# A minibinder against 2-(R)-hydroxypropyl-CoM dehydrogenase

The starting design was a 65-residue minibinder that lay against a portion of 2-(R)-hydroxypropyl-CoM dehydrogenase from Clostridium. All structures here were modeled, and every effect on binding is a prediction drawn from them, not a measurement.

Target sequence: MNALPIAGENEGIGYFIAKQWLENGNYVSVLDLNYDNIDELKKAYSKTLLTFKCDACDLETVKMAVNNTSAQFGSINYAVHNACLCLFKGFEEHTIEDFDRVIDVNFHGAINLTKAVLPIMKTQR

Starting binder: MSKFRLIRLTIIQPGEGVLSFPAESIEELRRQLERRLRETDSPSEKRILRVILAALDEIEEARRR

A model of the two together, with the target as the first chain:
């Protein structure tokens, strides 16, 4: 049995990864601000799915969610970060801050999840 | 026609390193994951790649409805 922390906002990619992992008899924690139909999975997998409203760019929140996942479910042998930040305006209509957010989500989110899970993964051998 | 969209899928495994797949579409992401599945000799890596590919299949199935 393996706990899978999944972080990121996406067009249902995170939802369906969670669904597939849970269907294989494993544990999932979802670290995201939004997921479609997550309530449906929570009802079906109430003992094996944890959810955290979490901005992946906030390292301390990510660390707390990952530590809670390990405390509740045990082994973490995989973690997945998937991000989609869509900019639907023309390039000139976006601020530098909009682009900074895209960079944060796509790089710092993945780095934060990695920093949070690696200490746990190392102690599990 | 694509809108500006950045997808990045990152898989973290002990001993296997960090795999990151930047893509502008789910179709491009699928192609990258399928290539990696062919190239890797790691059973543990194959396991997570197969799960993610199955998830992409479900997304495509849902979109066709």
């Amino acid at each position: 049995m393996n706990a899978l922390p999944i972080a990121g906002e996406n067009e249902g990619i995170g939802y369906f990864i969670a669904k597939q992992w849970l269907e294989n008899g494993n544990y999932v924690s979802v670290l995201d601000l939004n997921y479609d139909n997550i309530d449906e999975l929570k009802k079906a997998y109430s003992k094996t799915l944890l959810t955290f409203k979490c901005d992946a760019c906030d390292l301390e929140t990510v660390k707390m969610a990952v530590n809670n996942t390990s405390a509740q479910f045990g082994s973490i042998n995989y973690a997945v970060h998937n991000a989609c930040l869509c900019l639907f305006k023309g390039f000139e209509e976006h601020t530098i801050e909009d682009f900074d957010r895209v960079i944060d989500v796509n790089f710092h989110g993945a780095i934060n999840l990695t920093k949070a899970v690696l200490p746990i993964m190392k102690t599990q051998r | 026609m694509s809108k500006f969209r950045l997808i990045r899928l990152t898989i973290i495994q002990p001993g296997e390193g960090v795999l990151s797949f930047p893509a502008e579409s789910i179709e491009e992401l699928r192609r990258q994951l399928e290539r990696r599945l062919r190239e890797t000799d790691s059973p543990s890596e194959k396991r997570i790649l197969r799960v993610i590919l199955a998830a992409l299949d479900e997304i495509e199935e849902a979109r066709r409805r």

The binder's first strand paired backbone to backbone with the target strand running from Ala79 to Leu87, and its side chains reached toward the target helix carrying Phe107, Ala110 and Val117. The binder's second helix rested on target Ile13, Phe16, Ile17, Gln20 and Trp21. Each step was built on the best design so far, called the reference, and compared with it. Substitutions always refer to the binder.

## The paired strand and its ends

Step 1 was I12P+L29I. Binder Ile12 had made a backbone hydrogen bond with target Ala79 and packed against Ala79, Leu113, Thr114, Val117 and Met121, while binder Leu29 only grazed target Ile13. Predicted binding with this pair worsened sharply. Neither new residue kept a stable contact, and the binder shifted. Proline has no backbone NH to donate and fits poorly in a strand, making it the likelier cause.

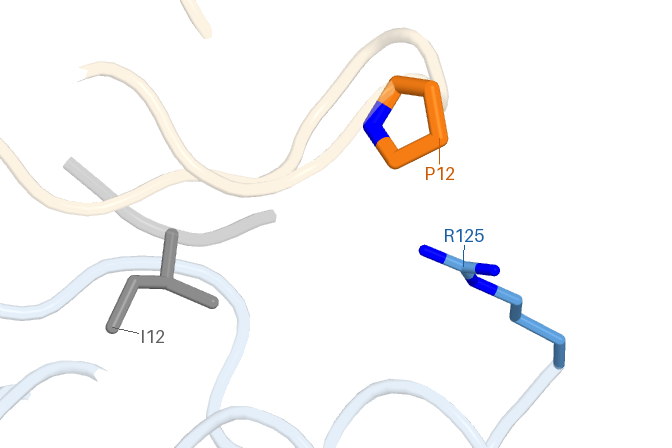
I12P near target Arg125, with the old binder laid onto the new pose, the old side chain gray, the new one orange and target residues blue. In every panel, a dashed line is a polar contact in that particular model; the text goes by what most predictions agree on, which may be fewer bonds.

Step 2, L9W+I12Q, replaced binder Leu9, which lay against target Asn82, and the same Ile12. The change seemed to hurt predicted binding badly. Both positions lost steady contact, and the binder moved, giving up backbone bonds to target Ala83 and Leu85. Tryptophan may have been too bulky, and polar glutamine was probably a poor match for a largely hydrophobic patch.

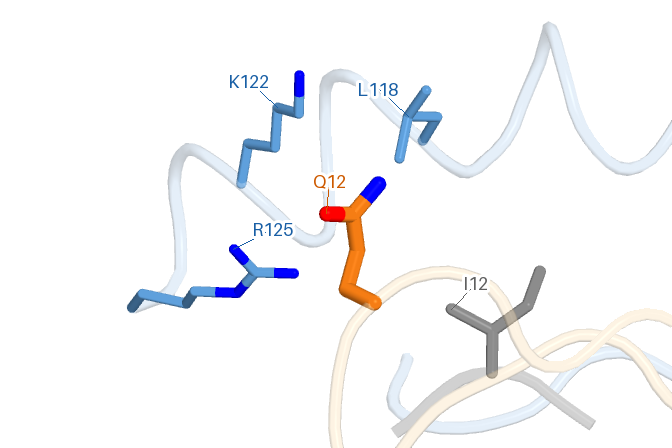
I12Q with target Leu118, Lys122 and Arg125, the old binder laid onto the new pose.

Step 3 was F4H+P14D. Binder Phe4 had packed on target Leu87 and bonded to its backbone, and binder Pro14 had touched target Asn77 and Met121. These substitutions made the binder a better predicted partner, and it became the reference. His4 kept only the backbone bond. Asp14 kept proline's contacts and added a backbone bond with target Asn77 and a salt bridge with Arg125. Extended strand pairing and a matched charge plausibly explained the gain, though neither substitution was tested alone.

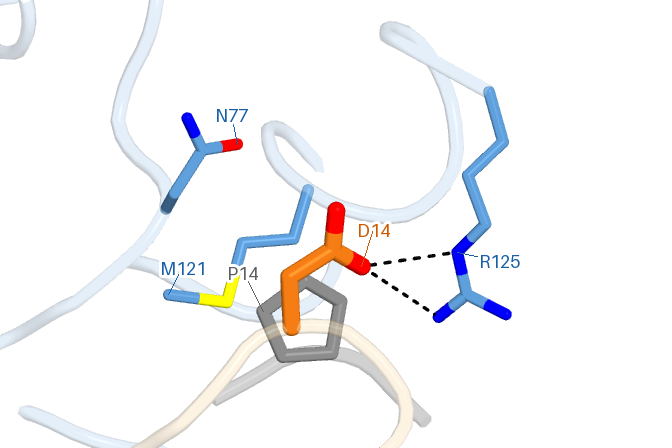
P14D with target Asn77, Met121 and Arg125.

## The strand and the second helix

Step 4, L9Y+E58L, changed binder Leu9, beside target Asn82, and Glu58. The glutamate had packed on target Phe16 and Lys19, formed a salt bridge with Lys19 and hydrogen-bonded to Gln20, while lying near the like-charged Glu23. Following this pair, predicted binding was greatly reduced. No reliable pose emerged, so contacts could not be read. Leucine cannot make glutamate's polar bonds, and tyrosine may have crowded the strand.

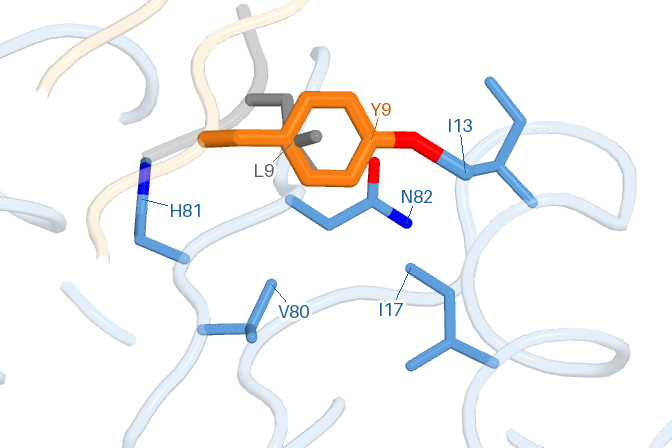
L9Y with target Ile13, Ile17, Val80, His81 and Asn82.

Step 5 was H4K+T10N. Binder His4 had bonded to the backbone of target Leu87, and Thr10 had paired with target His81 and touched Ala110. Predicted binding with these substitutions held, and the reference stayed. Lys4 made no lasting contact, whereas Asn10 kept its backbone bond and added packing and a hydrogen bond with His81. Backbone bonds to target Asn77, Ala83 and Leu85 also disappeared, so the contacts did not readily explain the even result.

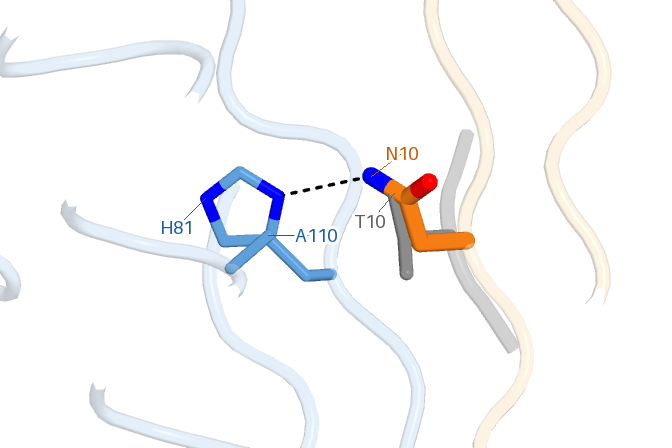
T10N with target His81 and Ala110.

Step 6, R5K+I48Y, altered binder Arg5, which formed a salt bridge with target Glu11 and packed on Cys84, and binder Ile48, which sat against target Trp21 and Tyr78. The change seemed to hurt predicted binding. Lys5 touched Glu11 without the salt bridge, Tyr48 kept only Tyr78, and pairing with target Leu85 and Leu87 was lost. Retaining the positive charge did not preserve arginine's contacts, although either substitution could have caused the decline.

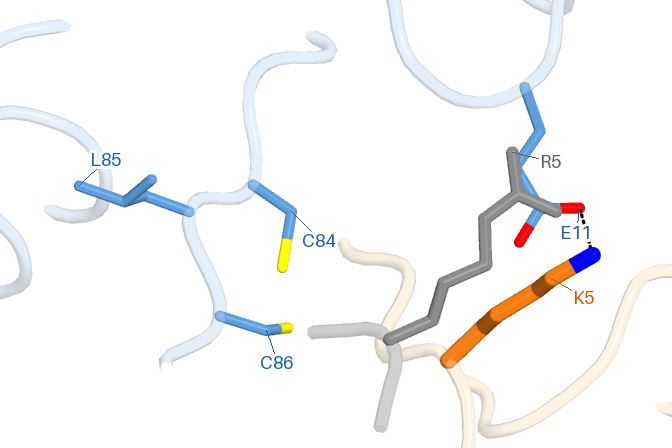
R5K with target Glu11, Cys84, Leu85 and Cys86.

Step 7 was R5Y+T10S, removing binder Arg5 from target Glu11 and Cys84, and binder Thr10 from its place by target His81 and Ala110. The resulting design was predicted to bind no differently and was not kept. Tyr5 packed on Glu11, Cys84 and Cys86, while Ser10 retained just the backbone bond. Binder Val18 also reached target Thr114. The broad aromatic ring may have made up for the missing salt bridge.

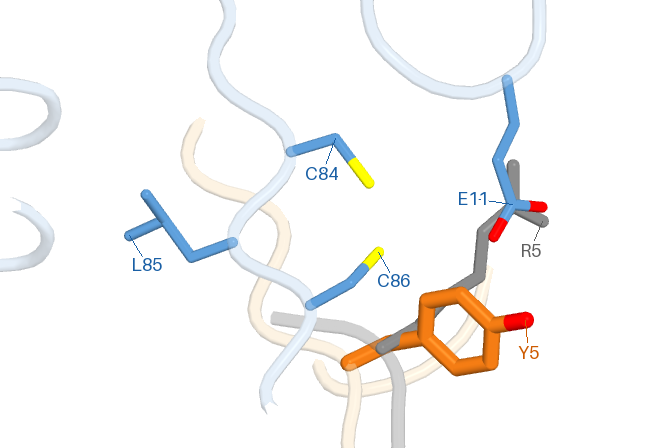
R5Y with target Glu11, Cys84, Leu85 and Cys86.

Step 8, H4W+I12H, changed binder His4, paired with target Leu87, and Ile12, paired with target Ala79 and seated in the patch around Val117. Following these substitutions, predicted binding was reduced. The strand slipped by two residues, so Trp4 paired with target Leu85, and His12 paired with Asn77 and touched Met121 and Lys122. Isoleucine's fit in that patch may have been what held the strands in register.

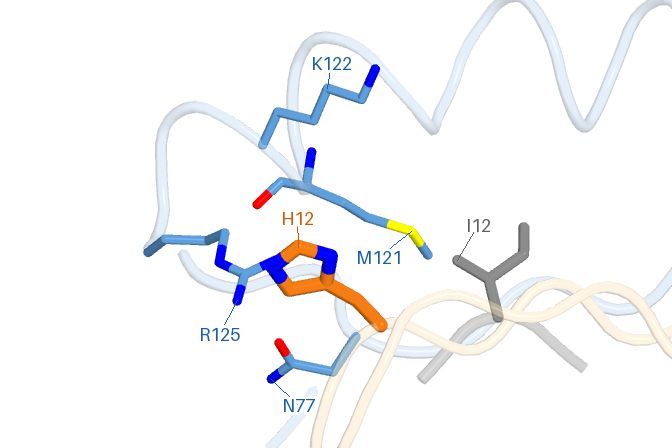
I12H with target Asn77, Met121, Lys122 and Arg125, the old binder laid onto the new pose.

## Contacts with the target's helices

Step 9 was R5I+A55M. Binder Arg5 had engaged target Glu11 and Cys84, and binder Ala55 had rested on target Phe16 and Ile17. Predicted binding with this pair worsened greatly, and the model could not place the binder with confidence. Methionine may have been too long for the spot where the helices met, while isoleucine could not supply a salt bridge.

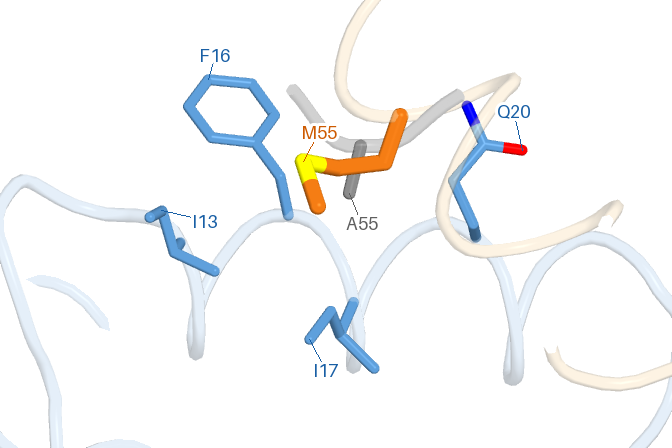
A55M with target Ile13, Phe16, Ile17 and Gln20.

Step 10, K3M+I59S, replaced binder Lys3, which by then only brushed target Phe88, and binder Ile59, which covered target Gly12, Ile13 and Phe16. The change seemed to do nothing to predicted binding and was set aside. Met3 packed on Phe88, Ser59 kept only Phe16, and binder Ala62 also reached Phe16. Small gains may have offset the lost packing.

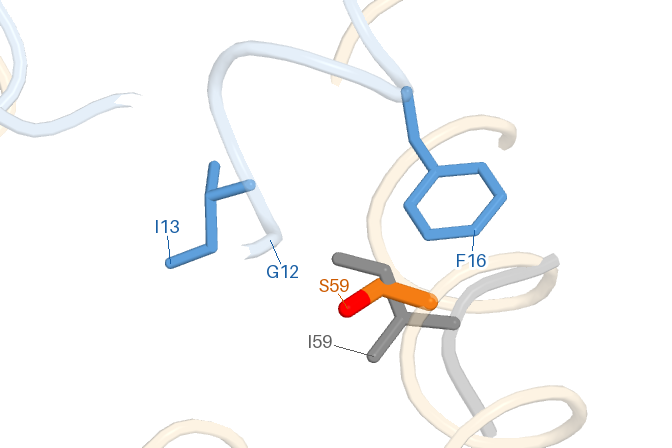
I59S with target Gly12, Ile13 and Phe16.

Step 11 was R5I+I12A, taking binder Arg5 from target Glu11 and Cys84, and binder Ile12 from the patch around target Val117. These substitutions made the binder a worse predicted partner. Ile5 merely touched Glu11, although binder Lys3 took up a salt bridge there. Ala12 kept its backbone bond with target Ala79 but none of the packing, and pairing with target Leu85 and Leu87 was lost. Alanine was probably too small to fill the patch, though R5I may have shared the blame.

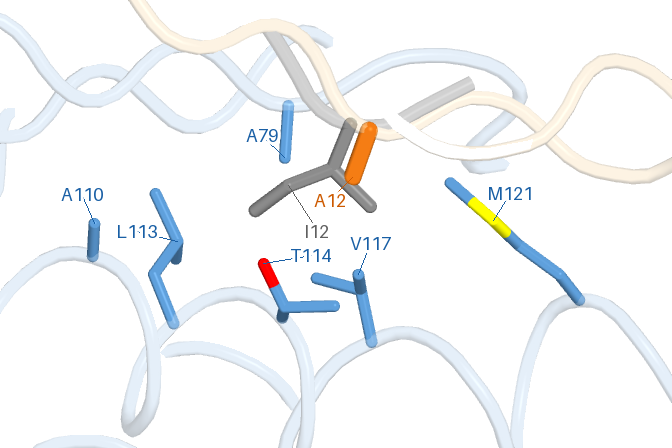
I12A with target Ala79, Ala110, Leu113, Thr114, Val117 and Met121.

Step 12, K3R+I48F, changed binder Lys3, in faint contact with target Phe88, and Ile48, against target Trp21 and Tyr78. Following this pair, predicted binding was essentially unaltered, and the reference stood. Arg3 packed on Phe88, and Phe48 kept both of isoleucine's partners while adding target Leu4 and Val80. Backbone bonds to target Ala83, Leu85 and Leu87 were lost, perhaps cancelling the extra packing.

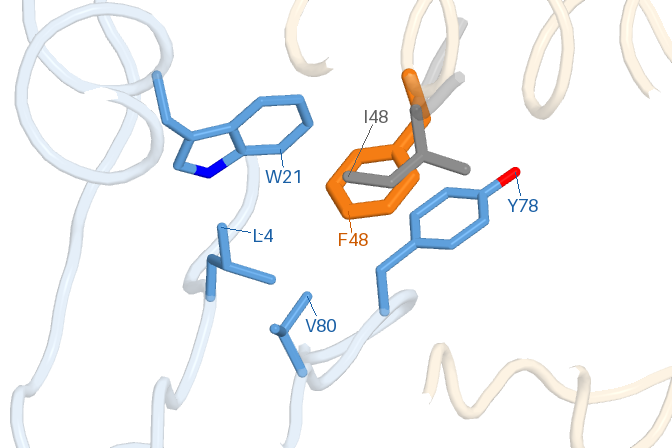
I48F with target Leu4, Trp21, Tyr78 and Val80.

## Side chains along the strand and helix

Step 13 was H4V+L9Y. Binder His4 had paired with target Leu87, and Leu9 had packed on target Asn82. Predicted binding with these substitutions worsened sharply. Val4 kept the backbone bond, and Tyr9 touched target Ile13, Ile17, Val80 and Asn82, hydrogen-bonding to the last. However, pairing with target Ala83 and Leu85 was lost. Every design with an aromatic residue at binder position 9 fared far worse, suggesting that a large ring strained the fit despite its added contacts.

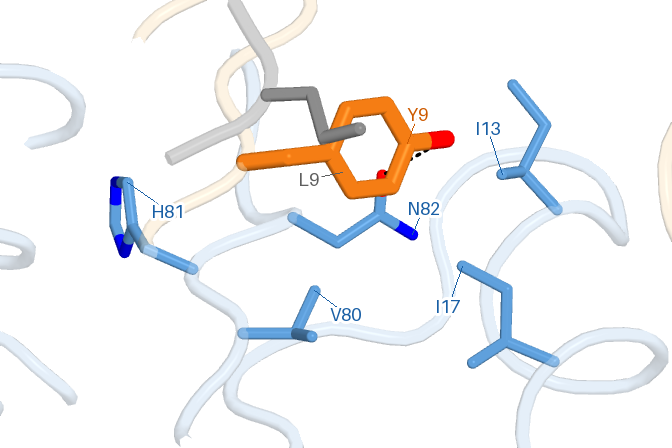
L9Y with target Ile13, Ile17, Val80, His81 and Asn82.

Step 14, R5V+L56Y, replaced binder Arg5, at target Glu11 and Cys84, and binder Leu56, which lightly touched target Ile13. The change seemed to hurt predicted binding. Val5 only skimmed target Cys84, Leu85 and Cys86. Tyr56 packed on Ile13, but binder Leu9 lost target Asn82. Valine probably lacked the reach of arginine or tyrosine, and the new ring may have disturbed nearby packing.

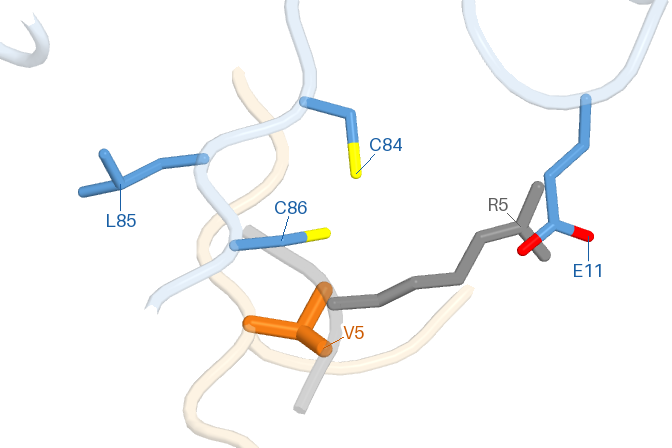
R5V with target Glu11, Cys84, Leu85 and Cys86.

Step 15 was L6I+Q13N. Binder Leu6 had bonded to the backbone of target Leu85, and binder Gln13 had packed on target Tyr78. This design was predicted to bind no differently and was not adopted. Both new residues kept those contacts, and binder Arg5 also touched target Cys86, consistent with two conservative swaps.

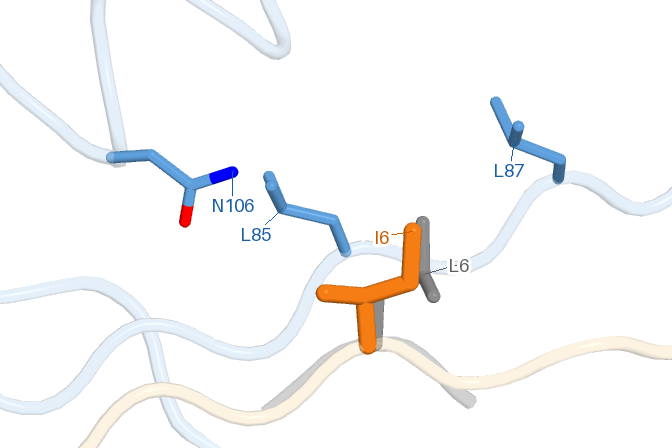
L6I with target Leu85, Leu87 and Asn106.

Step 16, Q13I+I59L, changed binder Gln13, against target Tyr78, and binder Ile59, against target Gly12, Ile13 and Phe16. Following this pair, predicted binding was enhanced, and the design became the reference. Both new residues kept the same partners. Binder Ser44 and Arg47 now packed on Tyr78, and binder Arg63 hydrogen-bonded to the backbone of target Glu11. Isoleucine favors strands and suits an aromatic neighbor, while leucine favors helices, so either or both may have settled the interface.

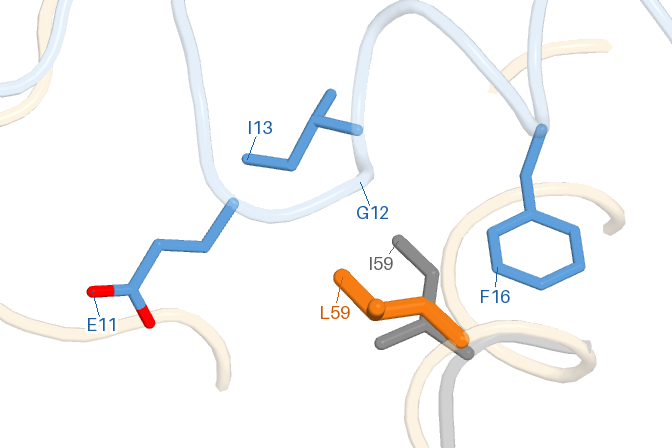
I59L with target Glu11, Gly12, Ile13 and Phe16.

Step 17 was I11P+E58Y. Binder Ile11 had scarcely touched target Ala79 and Val80, while Glu58 had packed on target Phe16 and made polar bonds with Lys19 and Gln20. Predicted binding with these substitutions worsened greatly, leaving no trustworthy pose. Proline may have broken the strand, and tyrosine removed the charge that complemented Lys19.

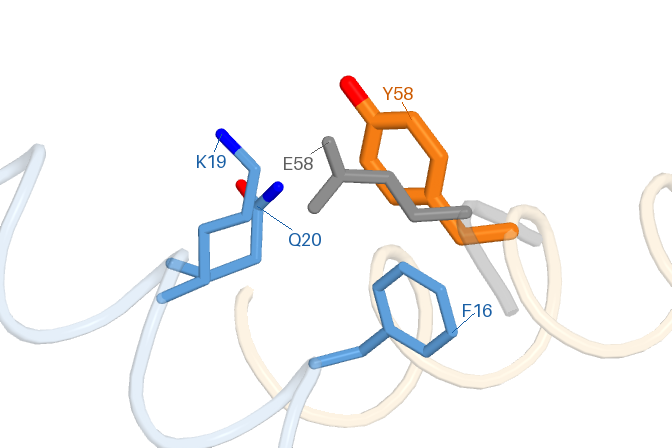
E58Y with target Phe16, Lys19 and Gln20.

## What the target wanted from a binder

The best design came from step 16 and carried F4H+Q13I+P14D+I59L. Its interface was modeled with confidence, and it was predicted to bind far better than the start.

Final binder: MSKHRLIRLTIIIDGEGVLSFPAESIEELRRQLERRLRETDSPSEKRILRVILAALDELEEARRR

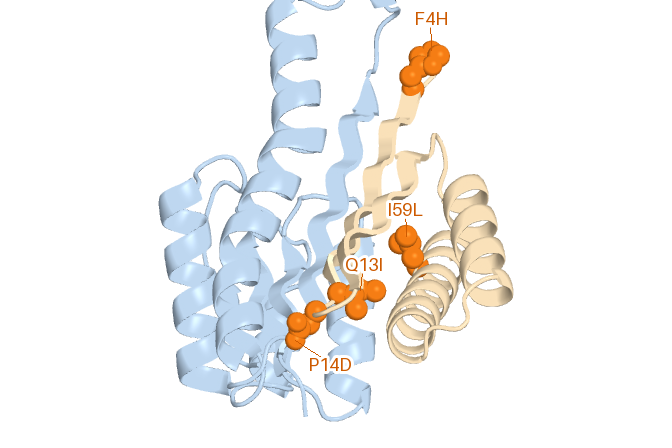
The final complex, with the target pale blue, the binder pale orange and side chains that differ from the start as orange spheres.

The predictions favored a binder strand paired in register along target Asn77 to Leu87. On it they favored a branched hydrophobic residue, isoleucine, at position 12 to fill the patch around target Val117, and a moderately sized leucine at position 9. They also favored arginine, or perhaps tyrosine, at position 5 by target Glu11, isoleucine at 13 against target Tyr78, and aspartate at 14 facing target Arg125.

On the binder's second helix, the favored pattern was a hydrophobic residue at 48 against target Trp21, small alanine at 55, glutamate at 58 for target Lys19 and Gln20, and leucine at 59 over target Phe16. Binder positions 3, 6 and 10 appeared tolerant of the residues tried.

Because substitutions always came in pairs, each preference remained an inference. With that caveat, the predictions favored avoiding proline within the strand, aromatics at 9, polar or tiny residues at 12, short branched residues at 5, bulk at 55 and loss of the acid at 58.